Mutating a minibinder against a MarR family regulator

One aspartate stands out on this target, the only acidic residue in a binding site rich in arginines. The target is a DNA-binding MarR family transcriptional regulator from Actinoplanes, and the design is a helical minibinder of 93 residues. Every structure here is computed, and every gain or loss in binding is an estimate rather than a measurement.

Target sequence: MSSGANPLALEKQVGYALSLASRAVVAVYRPLLTAVGLTHAQYLVMLALWQHGPMSVRRLGRLLQHDSGTLSPLLQRLEALGFVRRDRDPADQRGVTVTVTAEGYVLRSRVESIPSAVQDRLGMPVEEIEHLHAVLGDVVAVARSAASEETPR

Starting binder: SSYEEDSEEWYKEMDKKWSFVQSLLGEDAADEALVVVFYAELASGSFSDALDGMIEYLRDNGLGARELARRMLEFIDDNPFFEEYREVFERFA

In silico complex, binder last:
């Protein structure tokens, strides 16, 4: 009687669905990235640096939605692997700049197949993935705007 | 703290903290712990400070890999998002 129109049903909650989808997709990446010696967090850092070139740790944090405390150990590990270099930023006397090394650019070719391999394992056509990405981008923008507003009375 | 956030000195202190974690778990398990931190922080935006506090607590009290792994397993118990990382830490308990 009342069960068919329950607005509080767990399976109808968009936030819960997003959490499940995120977990499921990250799990698909993990074995593929492990095969090339990377974690997903390391991969995302490298993606940002390959795309945008050298940048400060603070700017990298804004791109990845993390503070410098979360990024610092990731960068230490990537530097130990020889993929990045951290230097004092000459334009910002107190800042640290991250630069991809020659080995870090060689790494890029080793992961070129990861996006298509993930797509293949998901079984989703590229146009479906692109549409999903666009929708999620809109969701993030709207949610950020809503979260920064004062609560109405 | 006596260091300015995002300064070169601040990053060196963070490196020392994380090198401690690597010394306890080895590089592979420490890398997996960072994935848990990365996604926990992305989901809530407050996890990195809690992790720093945990590392300082372990160091200040002379605690090792077993206690670090136990705390990670307790977090995974409360956050099923990370269930696939459980095996990484169980071998230290």

Each mutant is made from the best design so far, called the template, and is compared with it. All mutations are in the binder.

1. E5 lies in the binder's opening loop and only grazes the target's R58. What does E5L do? It is predicted to diminish binding sharply, and the template stays as it is. The mutant has no reliable docked position. So faint a contact does not explain the loss, though an acidic loop may suit the nearby arginines better than one with an exposed leucine.

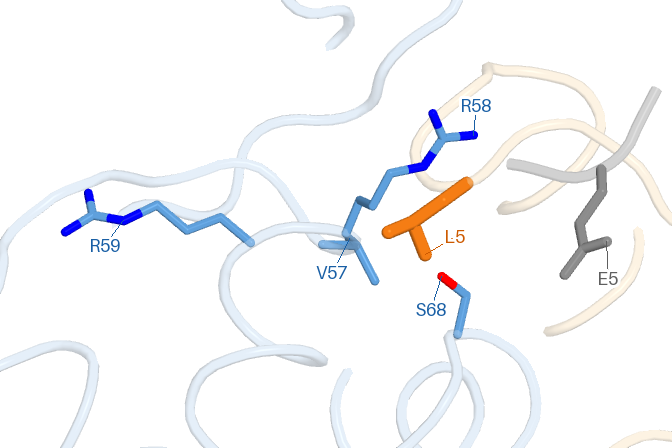
E5L overlaid on the template's pose near target V57, R58, R59 and S68, with the old side chain gray, the new one orange and target residues blue. Throughout, dashed lines are the polar contacts of just the one model drawn; a bond that most other predictions lack is treated as absent in the text.

2. V35, in binder helix 2, rests against the target's T39. How does V35D fare? The mutation is predicted to boost binding, and this mutant becomes the template. D35 forms a hydrogen bond to the backbone of target A41. Meanwhile target R30 gains a hydrogen bond from binder Y85 and loses one to the backbone of binder E84. A41 lies near the start of a target helix, where backbone NH groups often lack partners, so a short carboxylate probably supplies an acceptor that valine cannot.

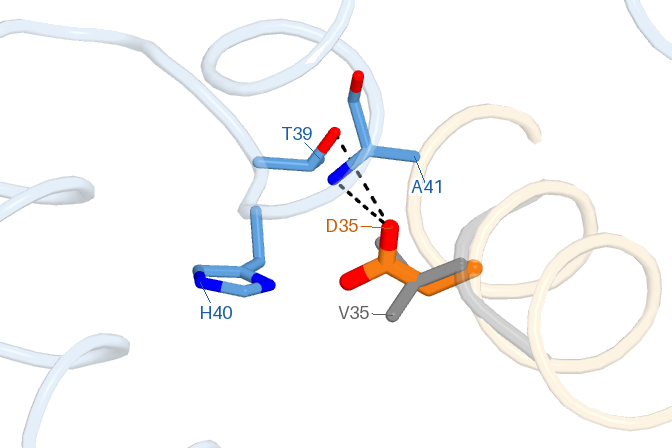
V35D beside target T39, H40 and A41.

3. F38, also in helix 2, nestles among target A41, L44, H66 and L74, and makes a backbone hydrogen bond with H66. What follows from F38N? A large drop in binding is predicted, so F38 stays. No dependable arrangement of the complex emerges. The ring seems to fill a mostly hydrophobic pocket, which a small polar asparagine would leave partly empty.

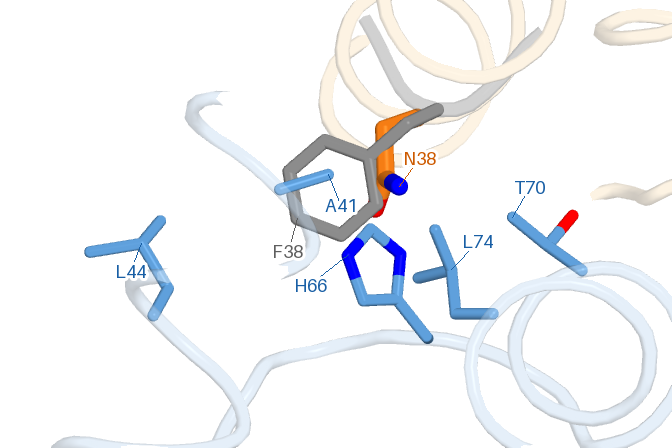
F38N with target A41, L44, H66, T70 and L74.

4. W10, in binder helix 1, lies over the target's S68 and G69. What is the effect of W10S? This mutation is predicted to diminish binding and is not kept. Serine makes no lasting contact with the target. Binder Y11 also loses its hydrogen bond to target S68 and its packing on S72, and binder E4 loses its salt bridge to target R94. Glycine leaves a flat patch that a broad ring can cover, and covering it may steady this whole end of the binder.

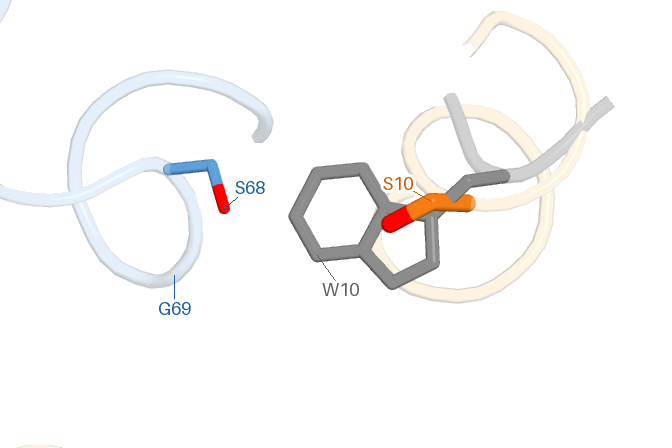
W10S next to target S68 and G69.

5. L34, in helix 2, touches both P73 and L74 of the target. Where does L34F lead? The larger side chain is predicted to diminish binding, and the template keeps leucine. F34 still meets P73 but no longer L74. Binder Y11 and M14 come away from target S68 and G69 respectively, and the bond from binder Y85 to target R30 disappears. The rigid ring probably fits this space less well and nudges the neighboring helix out of place.

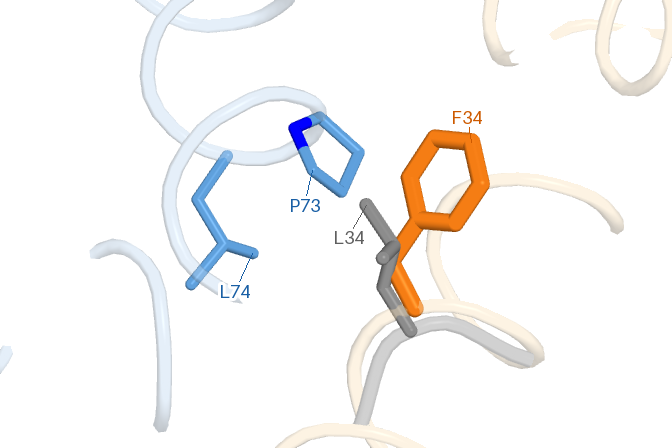
L34F against target P73 and L74.

6. D15, in helix 1, forms a salt bridge with target R86 and meets Q76 through both packing and a backbone hydrogen bond. What happens with D15L? Binding is predicted to diminish greatly, and the mutant is set aside. L15 packs against target S72 and Q76, but the salt bridge is gone. Binder Y11 shifts toward R86, giving up V57 and S68, while binder D6 gains a hydrogen bond to the backbone of target R58. The new contacts apparently cannot make up for the lost charge pair and the displaced tyrosine.

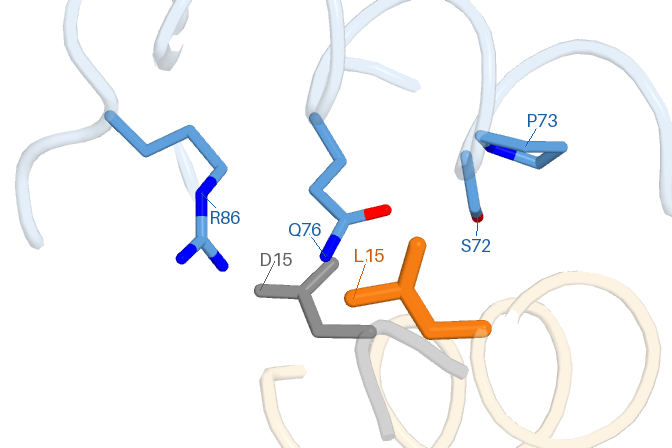
D15L among target S72, P73, Q76 and R86.

7. Y11, in helix 1, sits against target V57, S68, S72 and V96, with a hydrogen bond to S68. How does the complex respond to Y11R? The mutation is predicted to diminish binding severely, so the template is unchanged. The mutant cannot be placed on the target with any certainty. Tyrosine offers a ring for the valines and a hydroxyl for polar partners. Arginine likely fits that mixed pocket poorly, and it brings a positive charge close to target R86.

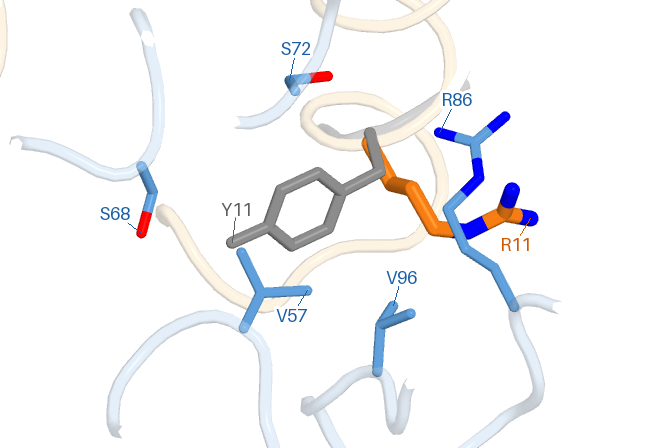
Y11R overlaid on the template's pose, with target V57, S68, S72, R86 and V96.

8. D31, in helix 2, lies against target R77 and forms a salt bridge with it. What comes of D31P? Proline here is predicted to diminish binding steeply and is not carried forward. The model finds no convincing way to dock the mutant. Proline removes the charge and can also distort a helix, and this mutant alone cannot separate the two effects.

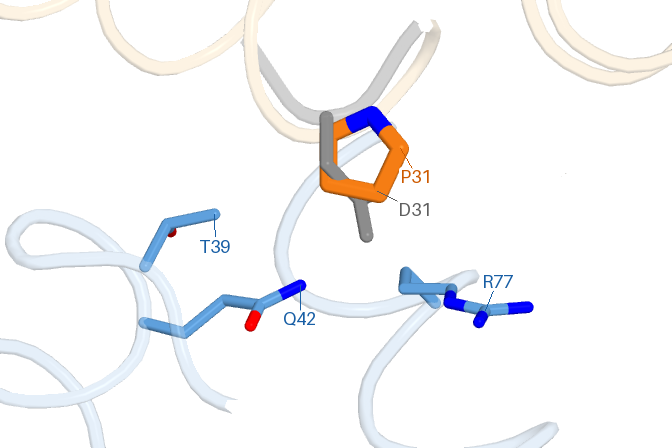
D31P near target T39, Q42 and R77.

9. D31 still pairs with target R77 in the template. What about D31E, which lengthens the side chain by one carbon? It is predicted to diminish binding, and aspartate stays. E31 keeps both the packing and the salt bridge, so the contacts do not account for the difference. Perhaps the shorter, less flexible side chain holds its charge in a better position.

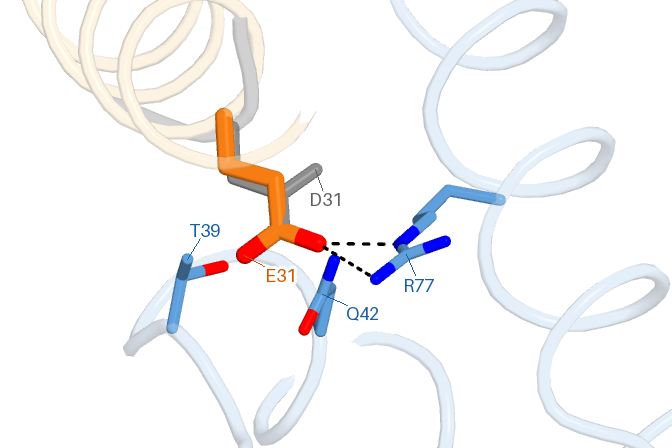
D31E with target T39, Q42 and R77.

10. F47, in binder helix 3, has no consistent contact with the target. What does F47M change? It is predicted to boost binding substantially, and the mutant takes over as the template, carrying V35D with it. M47 itself only brushes target T70. Binder V37 now packs against T70, and binder P80 makes a backbone hydrogen bond with target R23, while target R30 loses its salt bridge to binder E84 and its hydrogen bond to Y85. The gain is probably indirect: a flexible methionine in place of a bulky ring may let helix 2 settle closer to T70.

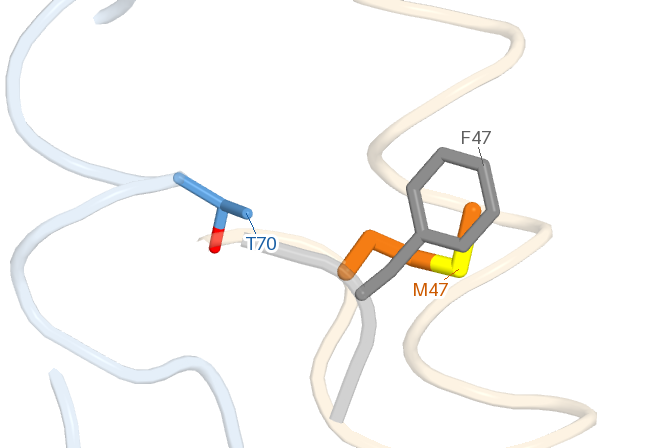
F47M beside target T70.

11. E41, in helix 2, packs against target H66 and T70 and forms hydrogen bonds to T70 and the backbone of D67. It also sits near the negative charge of D67, the site's lone acid. How does E41M turn out? The prediction is that it diminishes binding, and the template retains E41. M41 keeps only the packing on T70. Binder V37 loses touch with T70, as does binder Y39 with target V26. The glutamate's hydrogen bonds seem to be worth more than any repulsion from D67 costs.

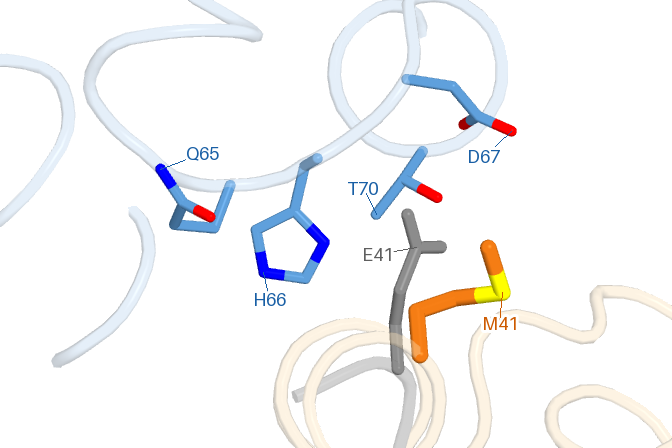
E41M alongside target Q65, H66, D67 and T70.

12. In the current template, D31 continues to pack and pair with target R77. What results from D31Q? The neutral amide is predicted to diminish binding heavily and is dropped. Q31 still lies against R77 and adds a hydrogen bond to target Q42, but it cannot form the salt bridge. Binder E32 loses its own bridge to target R30, binder V37 and E41 stop packing on T70, and binder E5 moves near the like charge of D67. Glutamate, of similar length, cost less on the earlier template, which suggests that charge matters here.

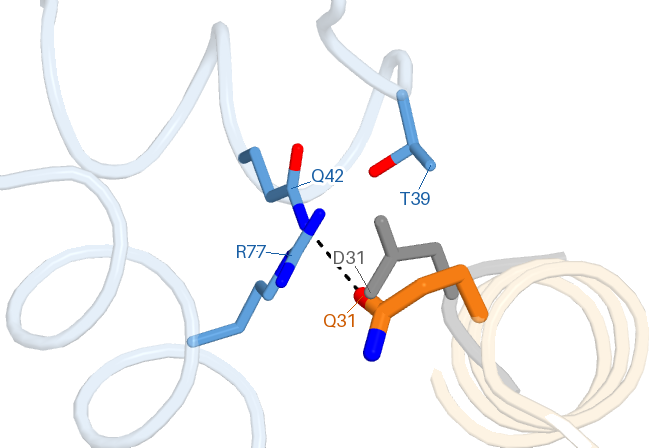
D31Q among target T39, Q42 and R77.

13. I55, in helix 3, makes no regular contact with the target. What should be expected of I55M? It is predicted to diminish binding by a wide margin, so isoleucine remains. M55 does not reach the target either. Binder M47 now packs on target T70 while V37 leaves it, and binder S46 and S48 both lose their hydrogen bonds to target D67. The change may alter how the binder's helices pack together, shifting the residues that face the target.

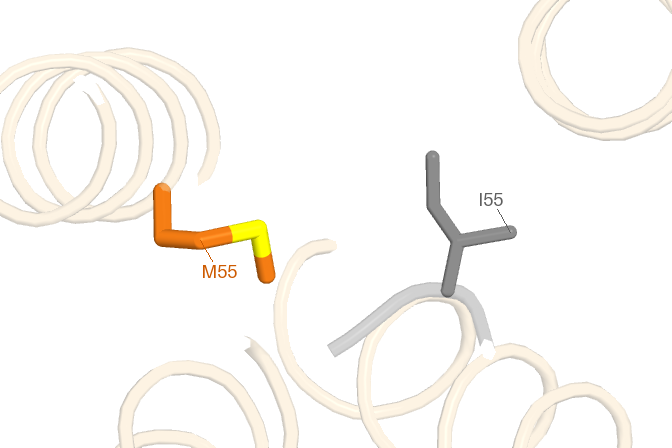
I55M, with the template binder overlaid on the mutant's pose and no target residue close enough to draw.

14. L58, further along binder helix 3, likewise has no steady partner on the target. What does L58V bring? Diminished binding is predicted, and the template stands. V58 also stays clear of the target. Binder E84 regains a salt bridge with target R30, but Y11 loses its hydrogen bond to target S68 and V37 its contact with T70. Valine is smaller than leucine and less suited to a helix, so it may loosen the fold behind the interface.

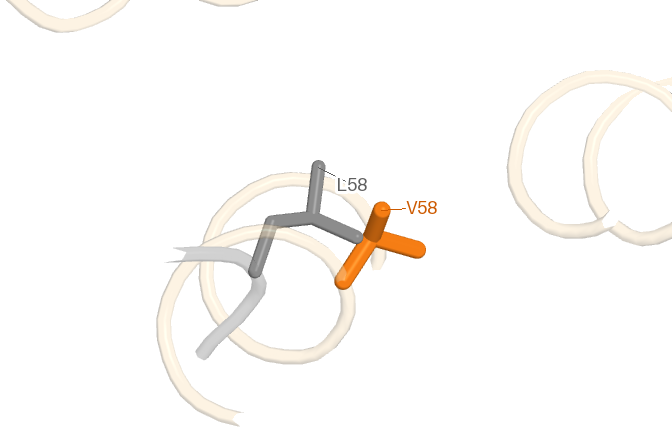
L58V, with no target residue close enough to draw.

15. Binder E41 packs on target H66 and T70 and bonds to T70 and the D67 backbone. How does E41T compare? Threonine is predicted to diminish binding markedly and is not adopted. T41 retains only the contact with H66, and binder V37 again parts from T70, although binder D15 gains a backbone hydrogen bond with target Q76. Both methionine and threonine forfeit the glutamate's hydrogen bonds. Threonine may cost more because it is also too short to reach T70.

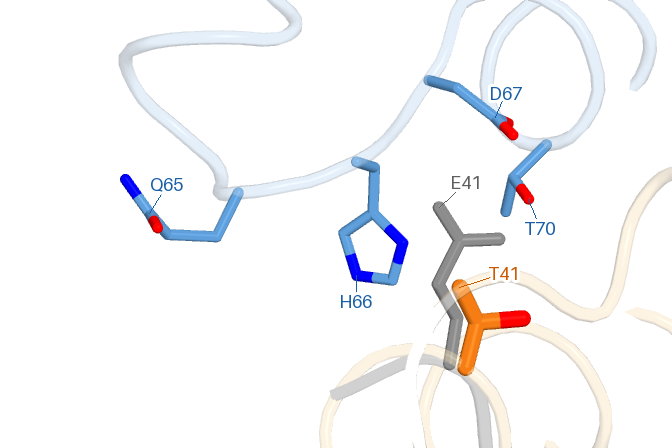
E41T alongside target Q65, H66, D67 and T70.

16. Binder D31 makes its salt bridge while lying against target R77. What is the outcome of D31S? A large loss of binding is predicted, and the template keeps D31. S31 merely skims target T39, Q42 and R77, and the backbone hydrogen bond that appears between binder D15 and target Q76 does not compensate. Every uncharged replacement tried here is very costly and glutamate less so, which points to a need for negative charge, best delivered by aspartate.

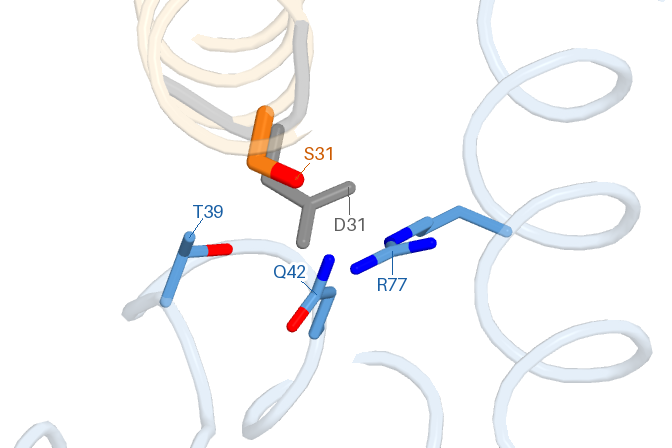
D31S near target T39, Q42 and R77.

The best design overall is mutant 10, V35D+F47M. It is predicted to bind much better than the starting design, and its interface is modelled with confidence.

Final binder: SSYEEDSEEWYKEMDKKWSFVQSLLGEDAADEALDVVFYAELASGSMSDALDGMIEYLRDNGLGARELARRMLEFIDDNPFFEEYREVFERFA

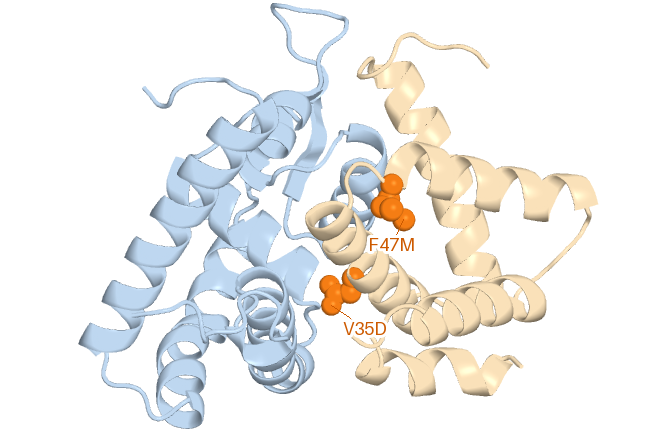
The final complex, with the target pale blue, the binder pale orange and the side chains changed by V35D+F47M as orange spheres.

The predictions favor a binder that combines well-fitted hydrophobic side chains with well-placed acids. They favor F38 in the pocket formed by target A41, L44, H66 and L74, Y11 against target V57, S68, S72 and V96, and W10 over target S68 and G69. Against target P73 and L74, leucine is preferred to phenylalanine at binder position 34.

Among the acids, the models favor D31 for target R77, D15 for R86, and E41 for T70 and the D67 backbone. They also favor D35, which in the final design bonds to target T39 as well as the A41 backbone. Binder E4, D6, E8, E27 and E32 pair with further target arginines, though none of these is tested by mutation.

Residues with little or no target contact matter too, and the predictions favor E5, M47, I55 and L58 over the alternatives tried. They argue against removing the tested acids, even the one beside target D67, against swapping the interface aromatics for polar or positive side chains, and against assuming that a conservative change away from the interface is harmless.